Designing a minibinder for a NUDIX domain protein

The target is a NUDIX domain-containing protein from Puniceicoccales, or possibly one domain of it.

Target sequence: MKSVRSAARALIIQDGKLLTIEMQRGNEPVFYILPGGGQVHGETLEATLKRECLEEIGIAPVMGPIAYVREYIGRNHTFKEAHKDFHQIEVVFRCSLPNGETKVGIDMDKNQIGVRWIPLDELEQLDFFPAVLKEYINNGEVAIDREYLGDIN

Our starting binder, 69 residues in three helices: MSEAEREWEEEMEELYERLRELYAEEIRRMEEAGREEEAERLVEAIRRFLREMEALPGPGEVDFDKVFE

Here is the predicted structure of the unmutated complex.
Amino acid sequence: MKSVRSAARALIIQDGKLLTIEMQRGNEPVFYILPGGGQVHGETLEATLKRECLEEIGIAPVMGPIAYVREYIGRNHTFKEAHKDFHQIEVVFRCSLPNGETKVGIDMDKNQIGVRWIPLDELEQLDFFPAVLKEYINNGEVAIDREYLGDIN
Amino acid sequence: MSEAEREWEEEMEELYERLRELYAEEIRRMEEAGREEEAERLVEAIRRFLREMEALPGPGEVDFDKVFE
Repeated sequence: MKSVRSAARALIIQDGKLLTIEMQRGNEPVFYILPGGGQVHGETLEATLKRECLEEIGIAPVMGPIAYVREYIGRNHTFKEAHKDFHQIEVVFRCSLPNGETKVGIDMDKNQIGVRWIPLDELEQLDFFPAVLKEYINNGEVAIDREYLGDIN
Repeated sequence: MSEAEREWEEEMEELYERLRELYAEEIRRMEEAGREEEAERLVEAIRRFLREMEALPGPGEVDFDKVFE
């Protein structure tokens, strides 16, 4: 079925560090993603993000403005023949945590092995996805100069 | 688990199956031809792609490793 999926992610930066979900599939190298996930039918994007963050980092973040929106259209990316009909819109919100504290996630996804604050100046040397976010790191900050980024990964 | 989450999981499993169908034979042929470094690079690219797919929104419970095992 050809549909457009939607998702919400949290961009949480405190003291020059980005809050990430630490992931590992089997014995493969560890990688990092933003907290959040796919919208379930009947949810607002805010509800999606709060639900996912409670599962992944144990706390509902304080919602701020949209940091950016991007799409992923499978036919335009590598291995396109495997997922050419995949299409997603992802809305990323700037968020904060009360008191600057994190809690260990207590209902983690299958491949989540932890929650990690990563200094922004160290992110380039790690497997963080989507890799395009690394292009917006300047002087220990994430500086995105337009809200809609188009089809990028 | 909601109906949308089940549909997402099925689609991700289908993605894995298509990936295996499209590339497993190619990898085998590379190895049989002595092109082992090229095969290793393709396997790593596929594994990296699968990790990138986990960063895309979904219910997040598809076990891609089981598809290859």

The site includes strands bearing R5, R9, F31, I33 and Y72, a helical stretch at E81 and A82, and loops bearing E28, F79, H83, F86 and F129. Nothing here is measured: every structure and outcome is a computational prediction. Substitutions are always in the binder, and each variant faces the current lead, initially the starting design.

1. Take Y to K at position 16 with R to Q at position 51. Y16 has no steady target contact; R51 salt-bridges to the target's E28 and rests on F31. Which is predicted to bind more tightly, variant or lead? The lead. The variant finds no reliable pose. Glutamine lacks the charge to pair with E28, a plausible cost, though either substitution could be responsible.

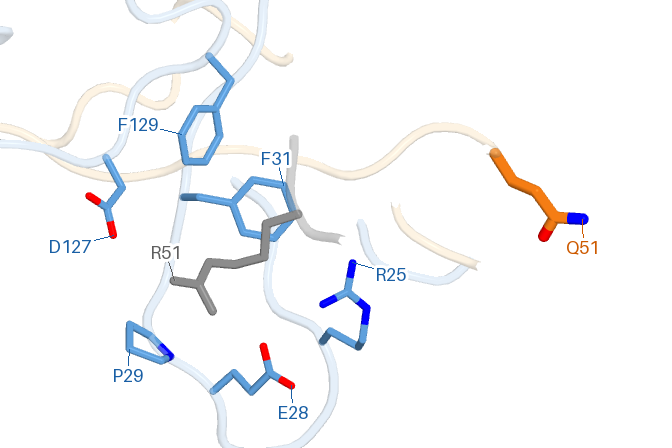
R to Q at position 51, overlaid on the lead's pose near target E28 and F31, with the old side chain gray, the new orange and target residues blue. These views use one predicted model apiece and draw its polar contacts as dashes; the text follows the consensus of the predictions, so the two can differ.

2. W8 lies against the target's R5 and F86, and E11 salt-bridges to R5. Do W to Y at position 8 and E to S at position 11 improve the modelled fit? No, predicted binding worsens, and the placement becomes uncertain. Serine cannot keep the salt bridge, which may matter, but the tyrosine's effect is inseparable from it.

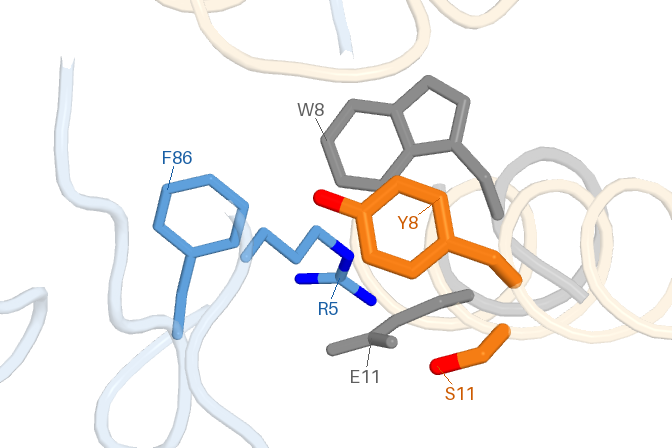
W to Y at position 8 and E to S at position 11, overlaid on the lead's pose beside target R5 and F86.

3. G60, in a binder loop, just grazes the target's D109 and K110. Would G to E at position 60 make a stronger or weaker candidate? Weaker, the prediction suggests, with no dependable pose. Such faint contacts explain little; perhaps the loop needs glycine's flexibility.

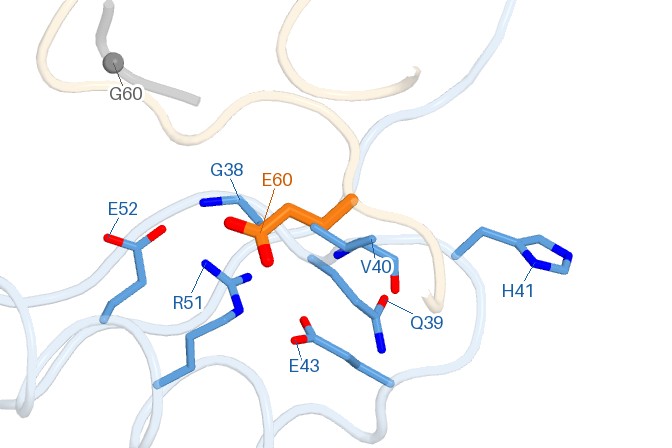
G to E at position 60, overlaid on the lead's pose near target Q39, H41 and E43.

4. A55 sits against the target's I33 and F129, its backbone hydrogen-bonded to R9. We want a binder at least as good as the current lead: does A to L at position 55 clear that bar? No, it is predicted to fall short, and no convincing complex emerges. A space that suits a methyl group probably cannot hold leucine.

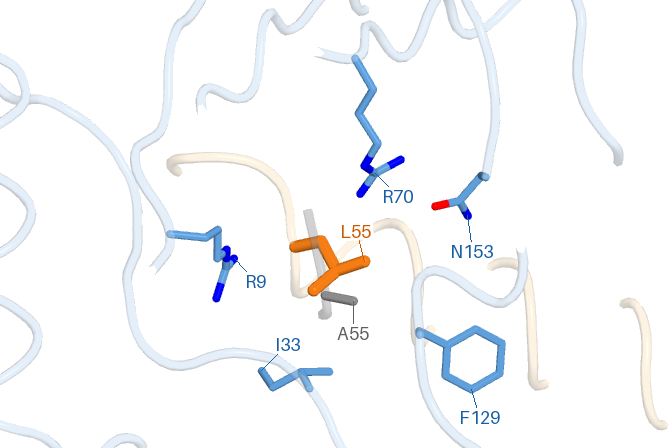
A to L at position 55, among target R9, I33 and F129.

5. L22 touches the target's E81 and A82. Might L to F at position 22 be expected to bind more poorly? Yes, poorer binding is expected, and the pose is in doubt. A rigid ring may fit this helical surface less readily than leucine does.

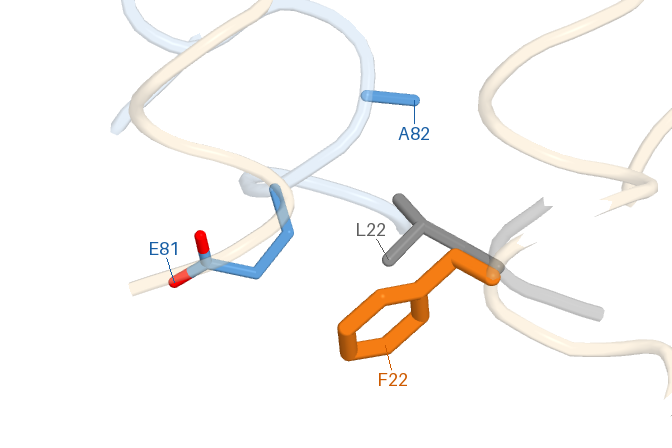
L to F at position 22, overlaid on the lead's pose beside target E81 and A82.

6. Now take L to V at position 50 with R to E at position 51. L50 makes no lasting target contact, while R51 meets the target's E28 and F31. Which should bind more tightly in the model, this variant or the lead? The lead; the variant cannot be placed with confidence. Glutamate would plausibly repel E28, although neither replacement of R51 is tested alone.

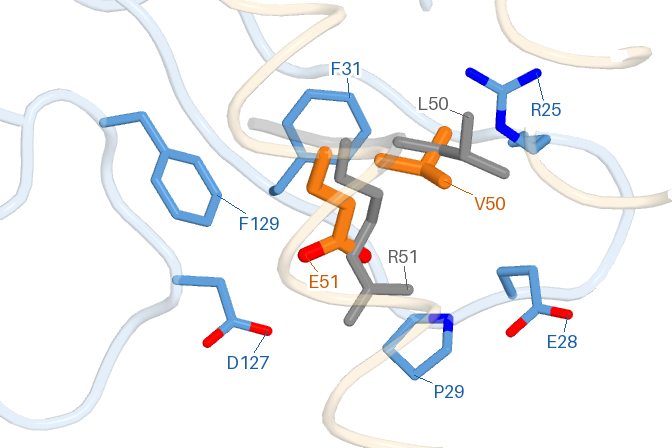
R to E at position 51 and L to V at position 50, with target E28 and F31.

7. D63, a binder loop residue, has no steady hold on the target. Does D to S at position 63 improve complementarity? No, predicted binding is about unchanged, and the lead stays. Serine makes no steady contact either, but the pose shifts. The binder's W8 leaves the target's R5 and its E9 meets K110, while its E5 and E9 approach the like-charged target E55 and D109. These changes may roughly cancel.

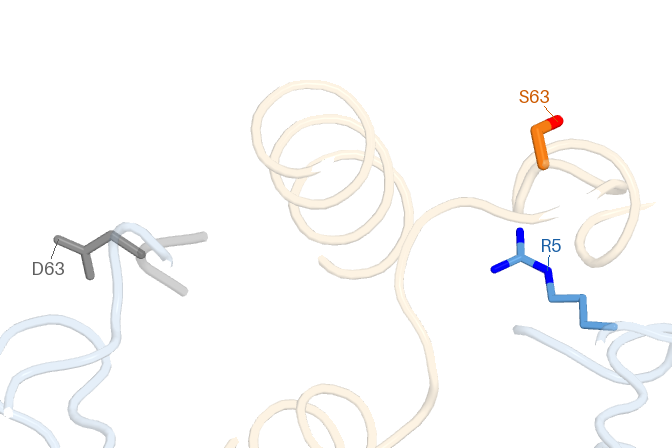
D to S at position 63, with the old binder laid onto the new pose and target R5 shown.

8. L56 nestles against the target's Y72, F86 and Q88. Is L to K at position 56 a stronger or weaker candidate? Weaker, by prediction, with no trustworthy pose. Burying a charge in this largely aromatic patch is probably costly.

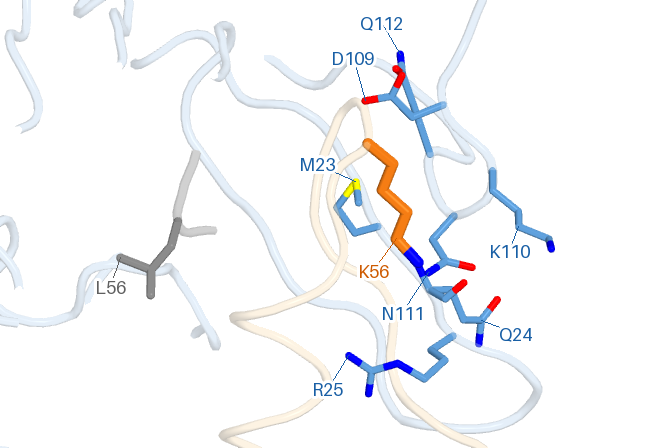
L to K at position 56, overlaid on the lead's pose, with target M23, R25, D109 and K110.

9. L15 contacts the target's A82 and H83. Does L to I at position 15 at least match the current lead? Yes, it is predicted to surpass it, and becomes the lead. Isoleucine keeps the same partners. Elsewhere, the binder's E7 gains a backbone hydrogen bond with the target's R5, L22 leaves A82, and E54 nears the like-charged D109. The different branching may reseat the helix, but these mixed changes give no clear explanation.

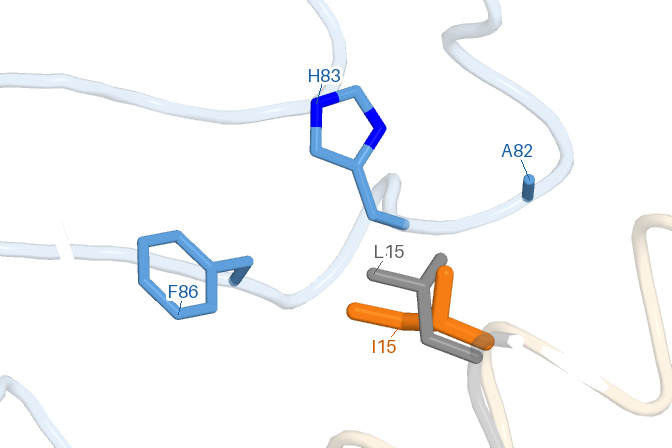
L to I at position 15, beside target A82, H83 and F86.

10. E11 now pairs with the target's R5 and leans on F86. Should we expect poorer binding from E to D at position 11? No, predicted binding is similar, and the lead stands. Aspartate keeps the salt bridge but loses F86, suggesting that charge matters more here than length.

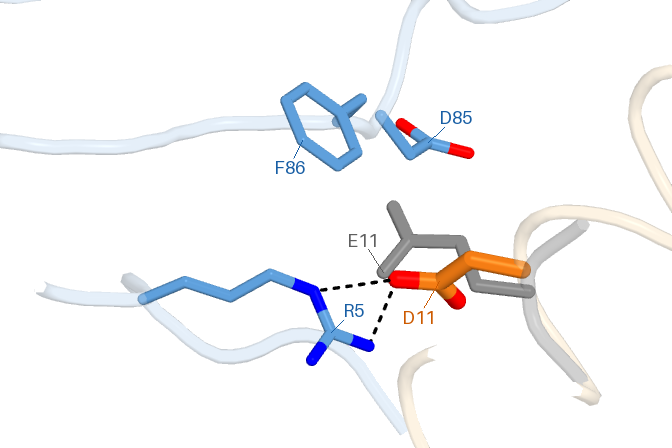
E to D at position 11, near target R5, D85 and F86.

11. Consider F to H at position 49 with E to Y at position 54. F49 lies against the target's F79 and H83. E54 touches M23 and F31, hydrogen-bonds to N111 and sits near the acidic D109. Which is predicted to bind more tightly, variant or lead? The lead, by far; the variant has no credible pose. Histidine may weaken the hydrophobic packing, tyrosine may crowd its neighbors, or both.

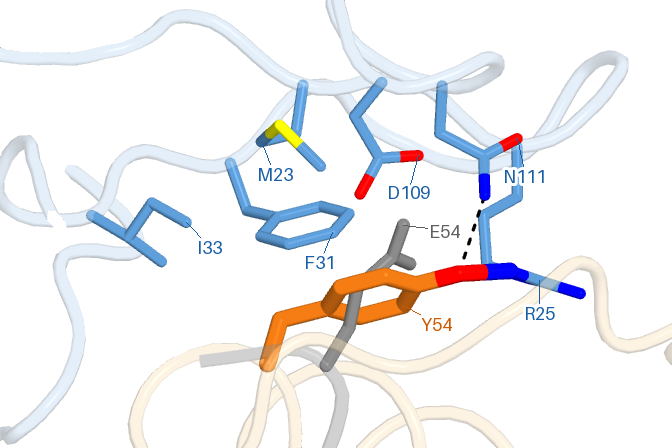
E to Y at position 54, among target M23, F31 and N111.

12. R47 salt-bridges to the target's E28; L56 contacts Y72 and F86 and makes a backbone hydrogen bond with Q88. Do R to W at position 47 and L to I at position 56 improve the interface? No, computed binding worsens. Tryptophan touches E28 without the salt bridge, and isoleucine keeps its neighbors without the hydrogen bond. Either loss could account for it.

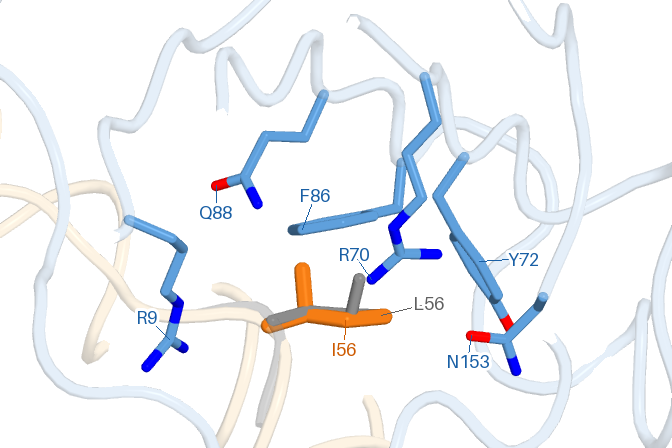
L to I at position 56, near target Y72, F86 and Q88.

13. E52 rests on the target's F129, and V62 makes a backbone hydrogen bond with R25. Would E to P at position 52 with V to T at position 62 be stronger or weaker? Much weaker, the model suggests, and no pose is secure. Proline probably disrupts the second helix, though threonine may contribute.

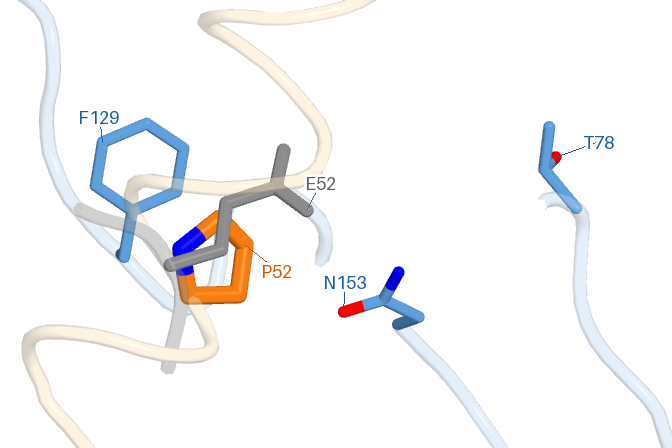
E to P at position 52, near target T78 and F129.

14. R48 pairs with the target's D127 and touches F129, while L56 sits by Y72, F86 and Q88. Does R to F at position 48 with L to R at position 56 hold the lead's standard? No, it is predicted to fall far short, without a reliable pose. Removing a salt bridge and putting charge into the aromatic patch are both likely liabilities.

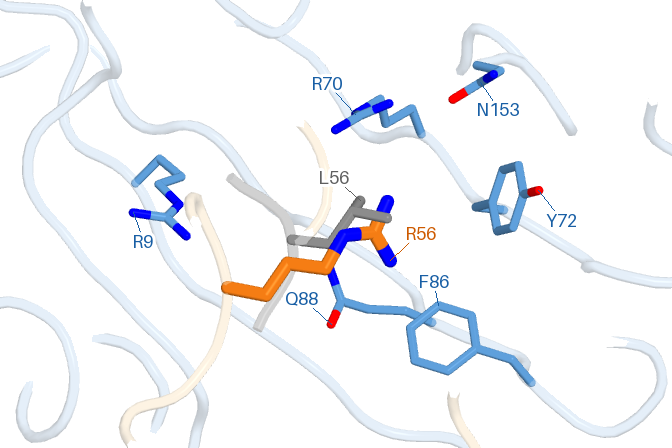
L to R at position 56, among target R9, R70, Y72 and F86.

15. R18 touches the target's A82 and hydrogen-bonds to the E81 backbone; P57 only brushes R9, G37 and Q88. Might R to N at position 18 with P to V at position 57 bind more poorly? No, it is predicted to bind far better, and takes the lead. N18 hydrogen-bonds to the A82 backbone, and V57 packs against F86. The binder's L56 gains a backbone hydrogen bond with R9, P59 meets M23, and E54 moves away from D109, although the E7–R5 and I15–A82 contacts go. The end of the second helix may sit better, but the two substitutions share the credit.

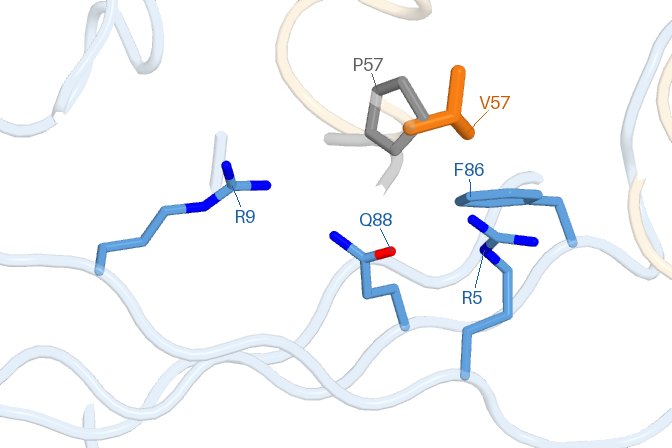
P to V at position 57, near target R9, F86 and Q88.

16. Next come L to A at position 19 and V to Y at position 57. L19 contacts the target's A82, and V57 its F86. Which has the tighter predicted binding, variant or lead? The lead, by a wide margin. Alanine scarcely reaches A82. Tyrosine keeps F86 and adds packing and a backbone hydrogen bond with R5, and further contacts appear elsewhere. Lost packing at 19 or strain at 57 may outweigh these gains.

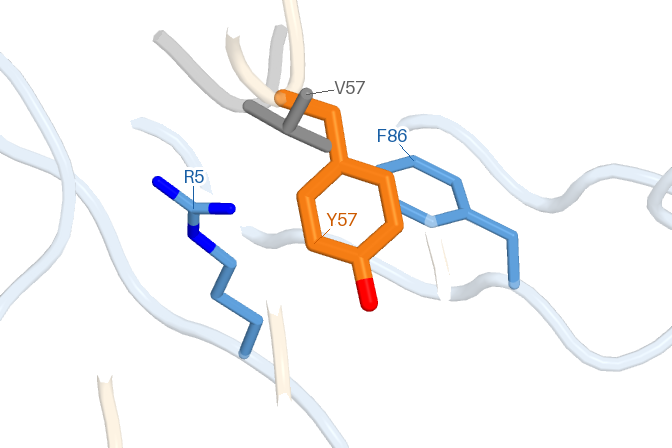
V to Y at position 57, beside target R5 and F86.

17. W8 now touches the target's R5. Does W to R at position 8 improve complementarity? Yes, predicted binding improves, and this becomes the lead. Despite their like charges, R8 packs against R5 and adds a backbone hydrogen bond with it. That bond may explain the gain; an aromatic ring appears unnecessary here.

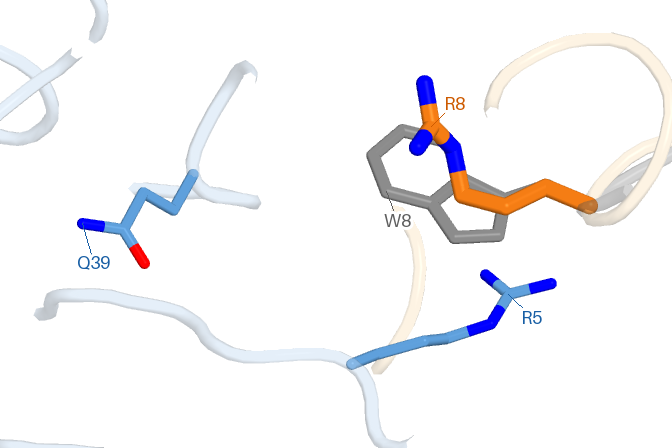
W to R at position 8, with target R5 and Q39.

18. E11 meets the target's R5 and F86, and L22 its E81. Would E to D at position 11 with L to F at position 22 be stronger or weaker? Weaker, in the prediction. D11 salt-bridges to K2 and R5 but loses F86, and F22 still touches E81. Elsewhere, the binder's D63 pairs with R25 and I15 regains A82, while E14 nears the like-charged D85. The earlier single substitutions make phenylalanine the likelier cause.

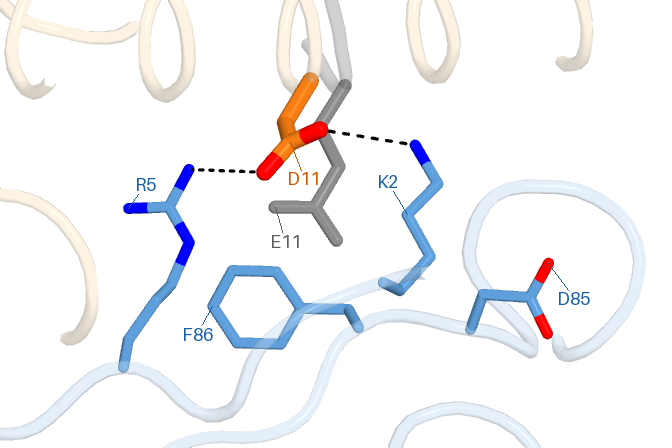
E to D at position 11, near target K2, R5 and F86.

The best design is variant 17, carrying R8, I15, N18 and V57. It is predicted to bind far better than the start, through a confidently modelled interface.

Final sequence: MSEAEREREEEMEEIYENLRELYAEEIRRMEEAGREEEAERLVEAIRRFLREMEALVGPGEVDFDKVFE

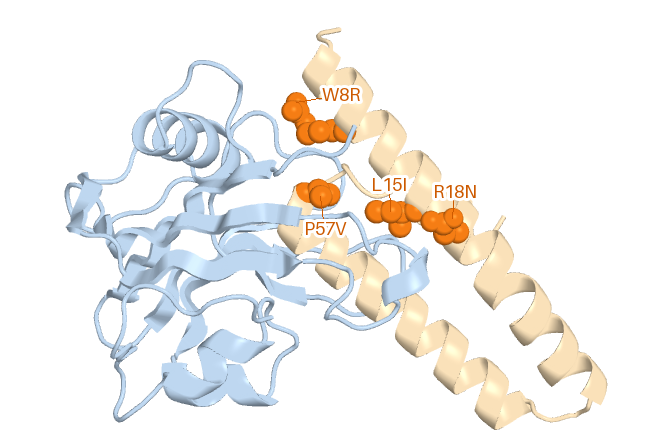
The final complex, target pale blue and binder pale orange, with side chains that differ from the start as orange spheres.

So what does this target want? The predictions favor a hydrophobic core: the binder's Y23, L42, A45, I46 and F49 around the target's F79, I15 and M53 against H83, and leucines at 19 and 22 along E81 and A82. They favor small alanine at 55, leucine at 56 against Y72 and F86, and valine at 57, which succeeds together with asparagine at 18.

Around that core, they favor arginine at 8 and an acid at 11 for the target's R5. Designs that keep R47 and R51 for E28, R48 for D127, and E54 for N111 also fare better, though these positions are only changed in pairs. The predictions argue against extra bulk at 22 or 55, positive charge at 56, glutamate in place of G60 and, less certainly, proline at 52.